The site on D-3-phosphoglycerate dehydrogenase from Pseudomonadota posed a problem of mixed chemistry. Its β-strands exposed methionine, isoleucine and tyrosine side chains beside several arginines, so a binder had to cover a nonpolar surface while leaving the nearby charges paired or solvated.

Target sequence: MNFPEVSLPLHGGRRLMHIHENRPGVLTALNQIFADQGVNIAAQYLQTSARMGYVVIDIEADSDVAEKALLAMKAIPGTIRARLLY

Starting minibinder, 92 residues: SREKEEEAIDFLAFLPRYIKKNPGADSSGLILLMRLTMKDALERGVASRRIREEYERSMKDLLAFFRERGDREGYRRARRAYREYLRRIASQ

Modelled complex:
């Protein structure tokens, strides 16, 4: 099986990553964080497996808003790891 | 900043540890996250020597892990990611 080249070009100003258990409600909680803050999601990439899921989210926000979103993401039940790249 | 550097290093170290600790988990997504973390850091000019050294250590660790277990798909994915990194470093 060939390993495909994967490229996720940056569409917004800030990039977040969330790794989570594959359980109901995690994606809904993630999207609600950004809806609550009125943050524009420029791009989203999601993948789910039997045990876990991950999402890469590009947002149009300043650093204070992105850091608040990061803290809220870490509080979602089922979070394995979350990170704000910049 | 030093704090942001430490966070990147911790994240890059965490991912291979998680893969090795959870061998039934789909490693393809976690390898992608390592690739994106390093690619973005290199493109933004914030991939310090310490961050690059941690990425190199982590990827070599995964290659050895997948080879020892006979995980051909994990090995191929990790090898492709590492070769991509080496090409980017060579072009700087």

All structures and outcomes were computed rather than measured, each effect resting on a score for the predicted interface. Every candidate was made from and compared with the baseline, the best design up to that point.

Candidate 1 carried L33W/E73V. Binder Leu33, in helix 2, lay against target Met17, Ile19 and Tyr54, while Glu73 in helix 4 had no consistent target contact. The pair was predicted to be very harmful and was discarded. No reliable binding pose emerged. Tryptophan may have been too bulky for this patch of the sheet, although its effect could not be separated from that of E73V.

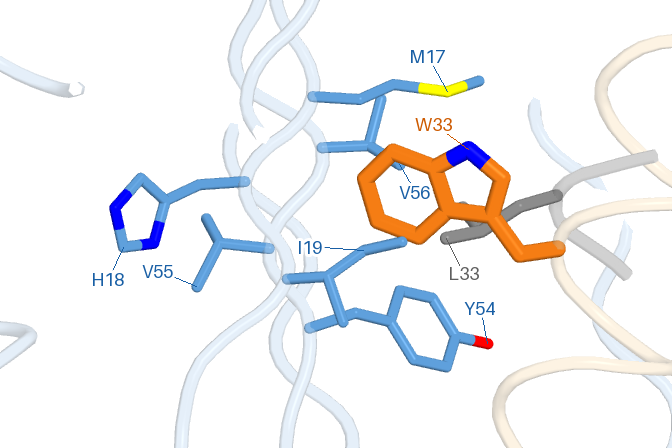
L33W is shown with the old side chain in gray, the new one in orange and target residues, including Met17, Ile19 and Tyr54, in blue. Each close-up shows one of several predicted models, with close polar atoms joined by dashes; the description keeps to bonds found in a majority of the models.

In candidate 2, G29E/R77D replaced a helix 2 glycine that grazed target Tyr54 and a helix 4 arginine with no regular partner on the target. It was far inferior by the score, and the baseline stood. The binder could not be placed with confidence. A glutamate may have lacked room so near the sheet, or the charge reversal may have disturbed helix 4.

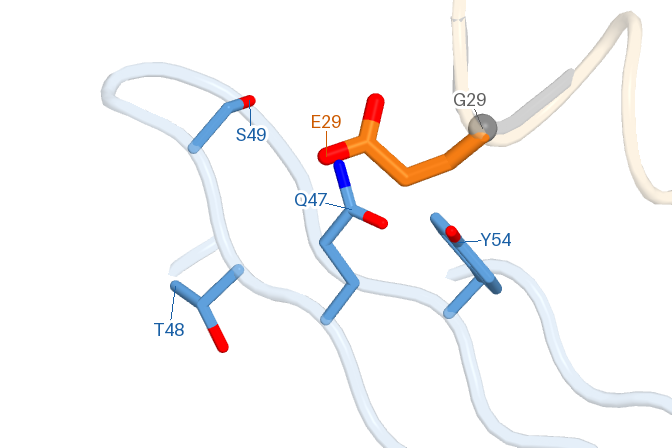
G29E is overlaid on the baseline pose beside target Gln47, Ser49 and Tyr54.

Candidate 3, E7A/D10Q, neutralized two acids in helix 1, where Glu7 lightly touched target Arg83 and Asp10 lightly touched target Arg81. The change was predicted to be strongly harmful and was not kept. The complex had no dependable geometry, suggesting that one or both carboxylates supplied an electrostatic attraction, which can act even with little direct contact.

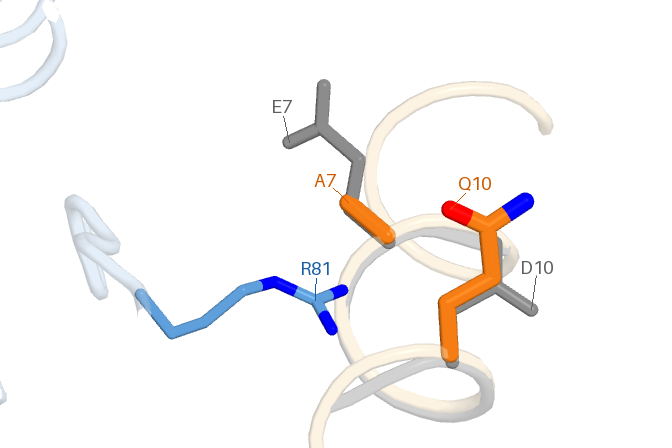
E7A/D10Q is superimposed on the baseline pose with target Arg81.

Candidate 4 contained D40M alone. Asp40, in binder helix 2, formed a salt bridge with target Arg15 and rested against target Leu85 and Tyr86. By the score this candidate was inferior, so aspartate was retained. Methionine still met Leu85 and Tyr86 but could not pair with the arginine, making the lost salt bridge the likely cost.

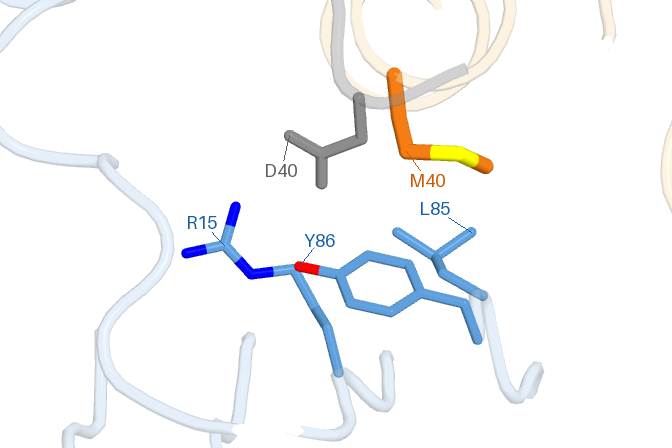
D40M is shown with target Arg15, Leu85 and Tyr86.

L33A/D40Y, candidate 5, altered both the leucine over target Met17, Ile19 and Tyr54 and the aspartate paired with target Arg15. It proved far inferior by the score and was dropped. No trustworthy complex was obtained. Alanine would cover less of the nonpolar patch and tyrosine would forfeit the charge pair, so either could have contributed.

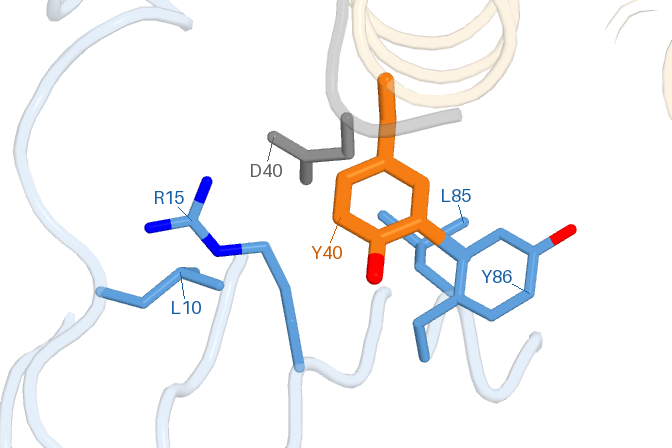
D40Y appears among target Leu10, Arg15, Leu85 and Tyr86.

Candidate 6 introduced F14H in helix 1, where the phenylalanine lay against target Ile80 and Arg81. This single substitution was predicted to be severely harmful, and Phe14 stayed. The binder's placement became uncertain. Histidine is aromatic but smaller and more polar, and was probably a poor match for an isoleucine and the aliphatic stem of an arginine.

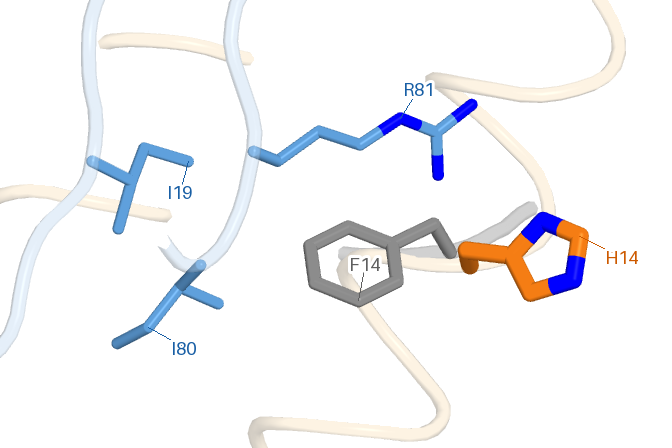
F14H is laid onto the baseline pose near target Ile19, Ile80 and Arg81.

Candidate 7 combined D10F/R80Y. Binder Asp10 made marginal contact with target Arg81, as did Arg80 of helix 4 with target Phe3 and Glu5. The score placed it as greatly inferior, and neither substitution was adopted. There was no credible pose from which to read new contacts. Like candidate 3, it removed an acid near Arg81, a plausible common cause, although Asp10 was not changed alone in either.

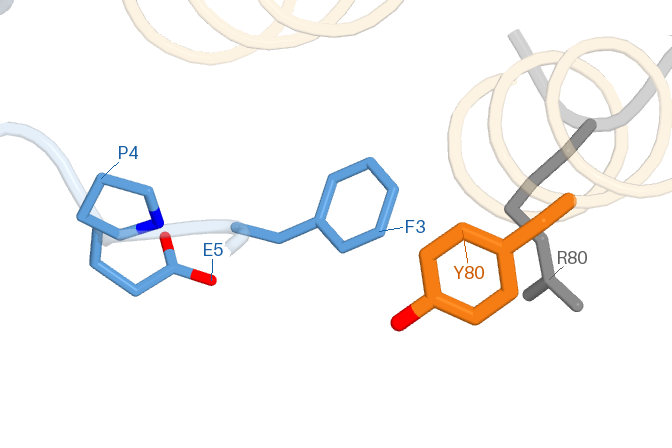
R80Y is shown beside target Phe3, Pro4 and Glu5.

In candidate 8, E7I alone replaced the helix 1 glutamate that brushed target Arg83. It was predicted to be very harmful and was set aside. The complex again lacked a well-defined arrangement. This result isolated position 7 and was consistent with a need for negative charge there, though β-branched isoleucine might also have suited the helix less well.

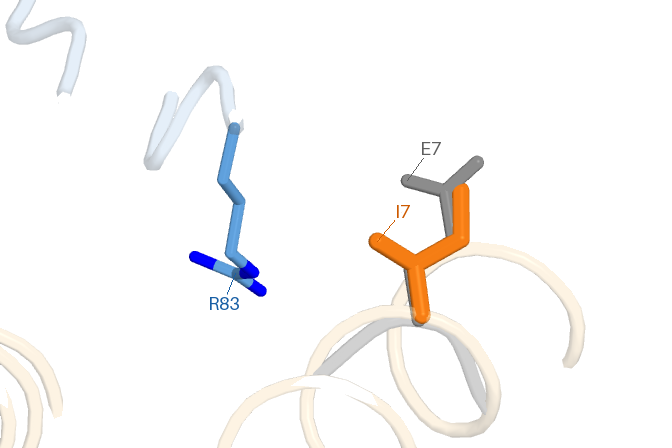
E7I is overlaid on the baseline pose next to target Arg83.

Candidate 9, F14Q, exchanged the ring that covered target Ile80 and Arg81 for a flexible amide. The result was far inferior by the score, leaving the baseline unchanged. No reliable pose was found. Together with F14H, this suggested that the position depended on a broad nonpolar face.

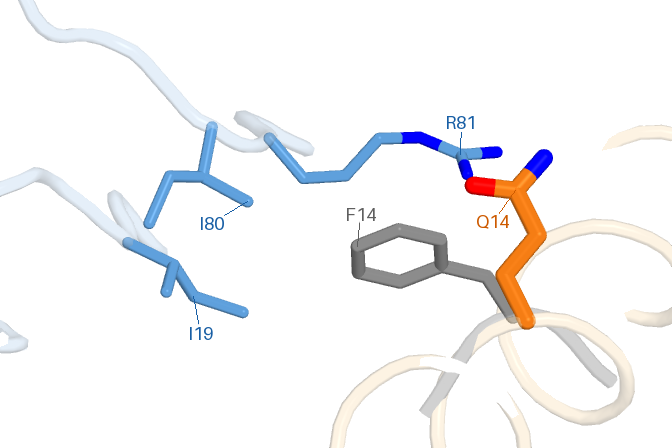
F14Q is superimposed on the baseline pose with target Ile19, Ile80 and Arg81.

Candidate 10 made the substitution L36Y in helix 2, where leucine contacted target Leu8. It was predicted to be harmful and was not carried forward. The tyrosine reached target Ser7 and Leu8, binder Arg35 gained a hydrogen bond to the backbone of target Glu5, and binder Lys39 met Ser7. However, binder Lys4 lost its salt bridge to target Glu67, and binder Leu32 and Asp40 lost contact with target Val6 and Leu85, respectively. The larger ring may have shifted the binder, gaining local contacts at the expense of others.

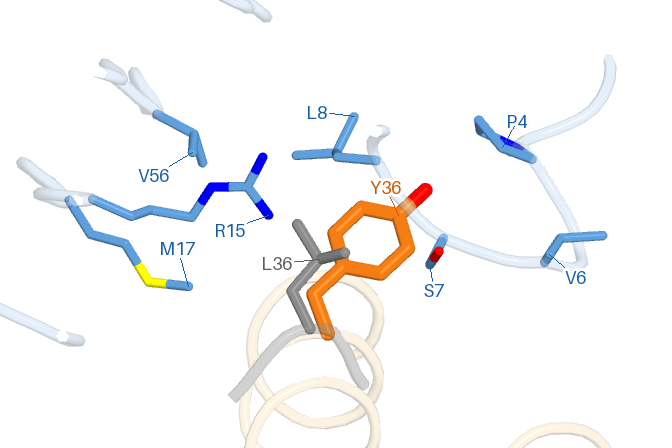
L36Y is shown with target residues including Val6, Ser7, Leu8 and Met17.

L33K/L36F, candidate 11, changed the helix 2 leucine over target Met17, Ile19 and Tyr54 along with the one against target Leu8. Far inferior by the score, it was rejected. The binding geometry was unresolved. Burying a lysine charge on the nonpolar patch was a likely penalty, and a ring at position 36 may have added to it.

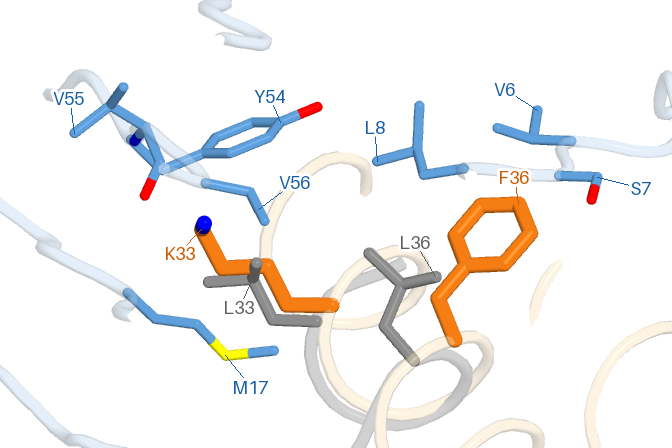
L33K/L36F is laid onto the baseline pose near target Val6, Leu8, Met17 and Tyr54.

Candidate 12 carried Y18H/L33M. Tyr18 in helix 1 leaned on target Ile80, and Leu33 occupied the patch around target Ile19. The pair was predicted to be harmless but brought no clear gain, so the baseline was kept. His18 touched target Met52 as well as Ile80, and Met33 preserved the leucine's contacts while adding target Val55. Binder Asp26 lost contact with target Ser49. A flexible nonpolar side chain thus appeared acceptable at position 33, although the two substitutions could have offset each other.

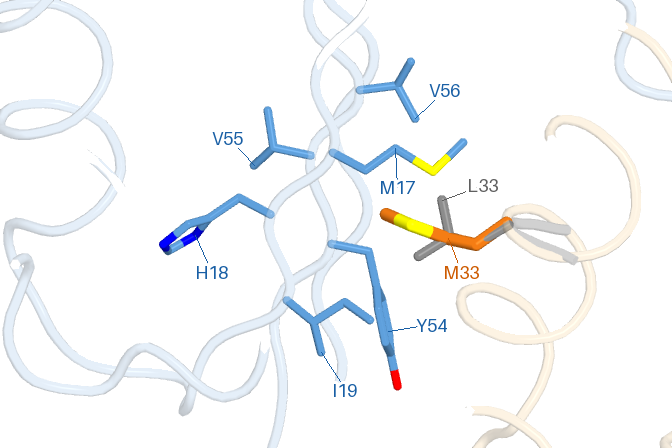
L33M appears with target Met17, Ile19, Tyr54 and Val55.

In candidate 13, F14Y/D40T added a hydroxyl to the ring against target Ile80 and Arg81 and removed the acid paired with target Arg15. The combination was predicted to be highly harmful and was discarded. It gave no dependable pose. Added polarity at position 14 and lost charge at position 40 both fitted earlier results, but their shares could not be assigned.

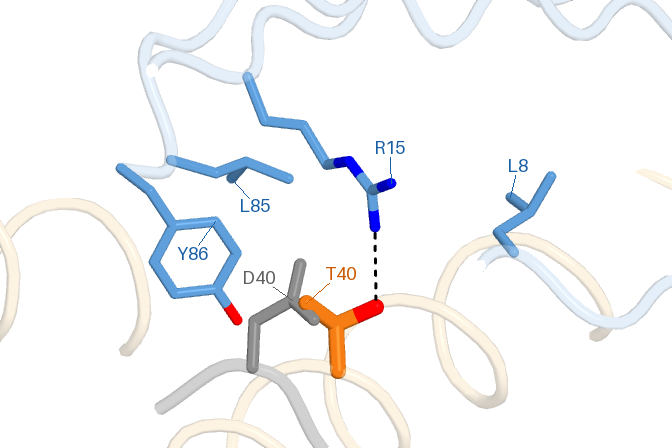
D40T is shown beside target Leu8, Arg15, Leu85 and Tyr86.

Candidate 14, L36K/R80K, replaced the leucine against target Leu8 and the helix 4 arginine that skimmed target Phe3 and Glu5. By the score it was far inferior, and the baseline remained. The binder's position could not be established. Because R80K conserved charge, the lysine at the nonpolar contact of position 36 was the more probable cause.

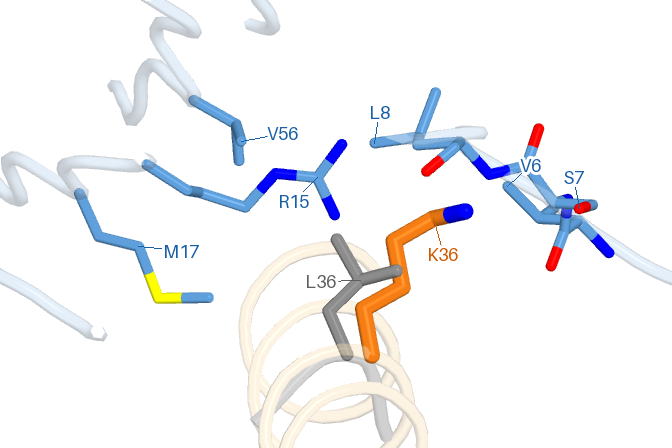
L36K is overlaid on the baseline pose with target Val6, Leu8, Arg15 and Met17.

Candidate 15 combined A25I/L33F. Ala25, in the loop before helix 2, made slight contact with target Arg51 and Met52, while Leu33 covered target Met17, Ile19 and Tyr54. This candidate was superior by the score and became the baseline. Phe33 kept those partners and extended to target Val56, whereas Ile25 only grazed Arg51. Binder Glu7 now packed against target Arg83 and formed a salt bridge with it, and binder Tyr18 reached Met52. In exchange, binder Leu30 and Leu32 lost contact with target Met52 and Val6, respectively, and binder Asp40 lost its salt bridge to Arg15. Phenylalanine may have filled the patch more fully than leucine without the bulk of tryptophan, but neither substitution was tested alone.

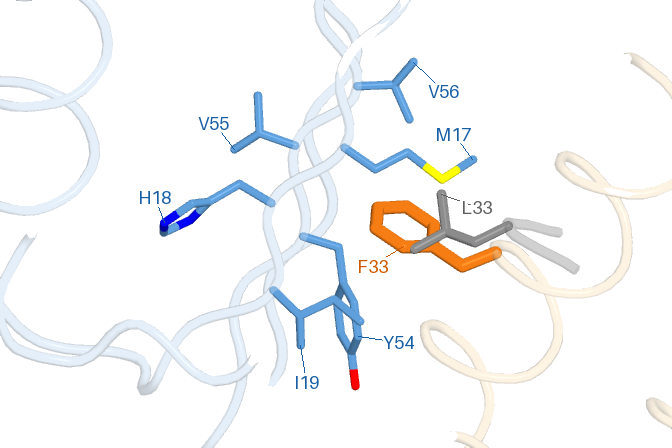
L33F is shown with target Met17, Ile19, Tyr54 and Val56.

Candidate 16 added M34A to this baseline, shortening a helix 2 methionine that had no persistent target contact. The substitution was predicted to be helpful and was retained. Ala34 likewise made no steady contact, but binder Lys4 gained a hydrogen bond to the backbone of target Leu84. Binder Leu30 returned to target Met52, and binder Asp40 regained its salt bridge with target Arg15, while a hydrogen bond from binder Ser28 to target Gln47 disappeared. Direct contacts at position 34 did not explain the gain; the smaller side chain may have let the helices settle differently.

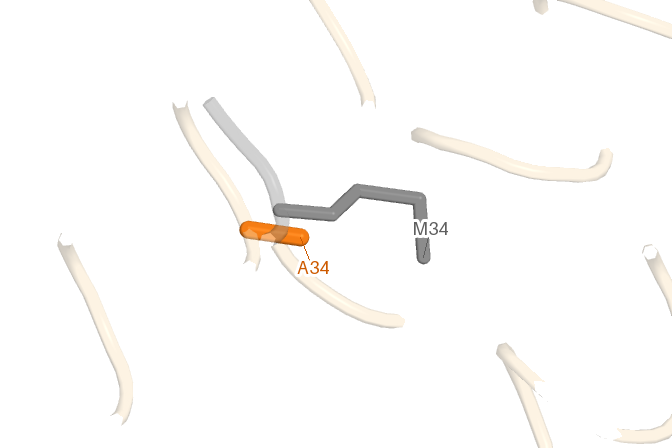
M34A is shown with no target residue near enough to be drawn.

The best design overall was candidate 16, carrying A25I/L33F/M34A. It was far superior to the starting design by the score, and its interface was predicted with confidence.

Final sequence: SREKEEEAIDFLAFLPRYIKKNPGIDSSGLILFARLTMKDALERGVASRRIREEYERSMKDLLAFFRERGDREGYRRARRAYREYLRRIASQ

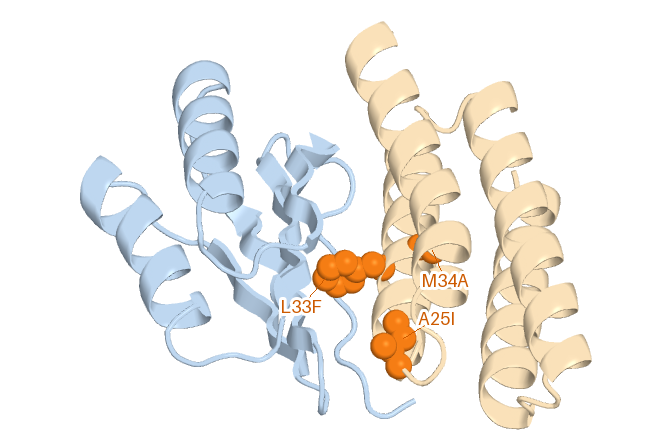
The final complex is shown with the target in pale blue, the binder in pale orange and the side chains of A25I/L33F/M34A as orange spheres.

The predictions favored a closely fitted nonpolar center. Binder Phe33 covered target Met17, Ile19 and Tyr54 through Val56, while Phe11 and Leu30 converged on the same isoleucine. Binder Phe14 and Tyr18 lay on target Ile80, Ile25 met target Met52, and Leu36 rested on target Val6 and Met17. Phenylalanine was preferred at position 14 and leucine at position 36. Position 33 accommodated leucine, methionine or phenylalanine, the last accompanied by Ile25 and a small Ala34 in the best design. The roles of Phe11 and Leu30 were inferred from modelled contacts alone.

Around this center, the predictions favored binder acids facing the target's arginines: Glu7 with Arg81 and Arg83, Asp10 with Arg81, and Asp40 with Arg15. Single substitutions argued against nonpolar replacements for Glu7 or Asp40, polar side chains at position 14 and tyrosine at position 36. Paired substitutions argued, less conclusively, against removing Asp10, placing lysine at position 33 or 36, and making position 33 as small as alanine or as large as tryptophan.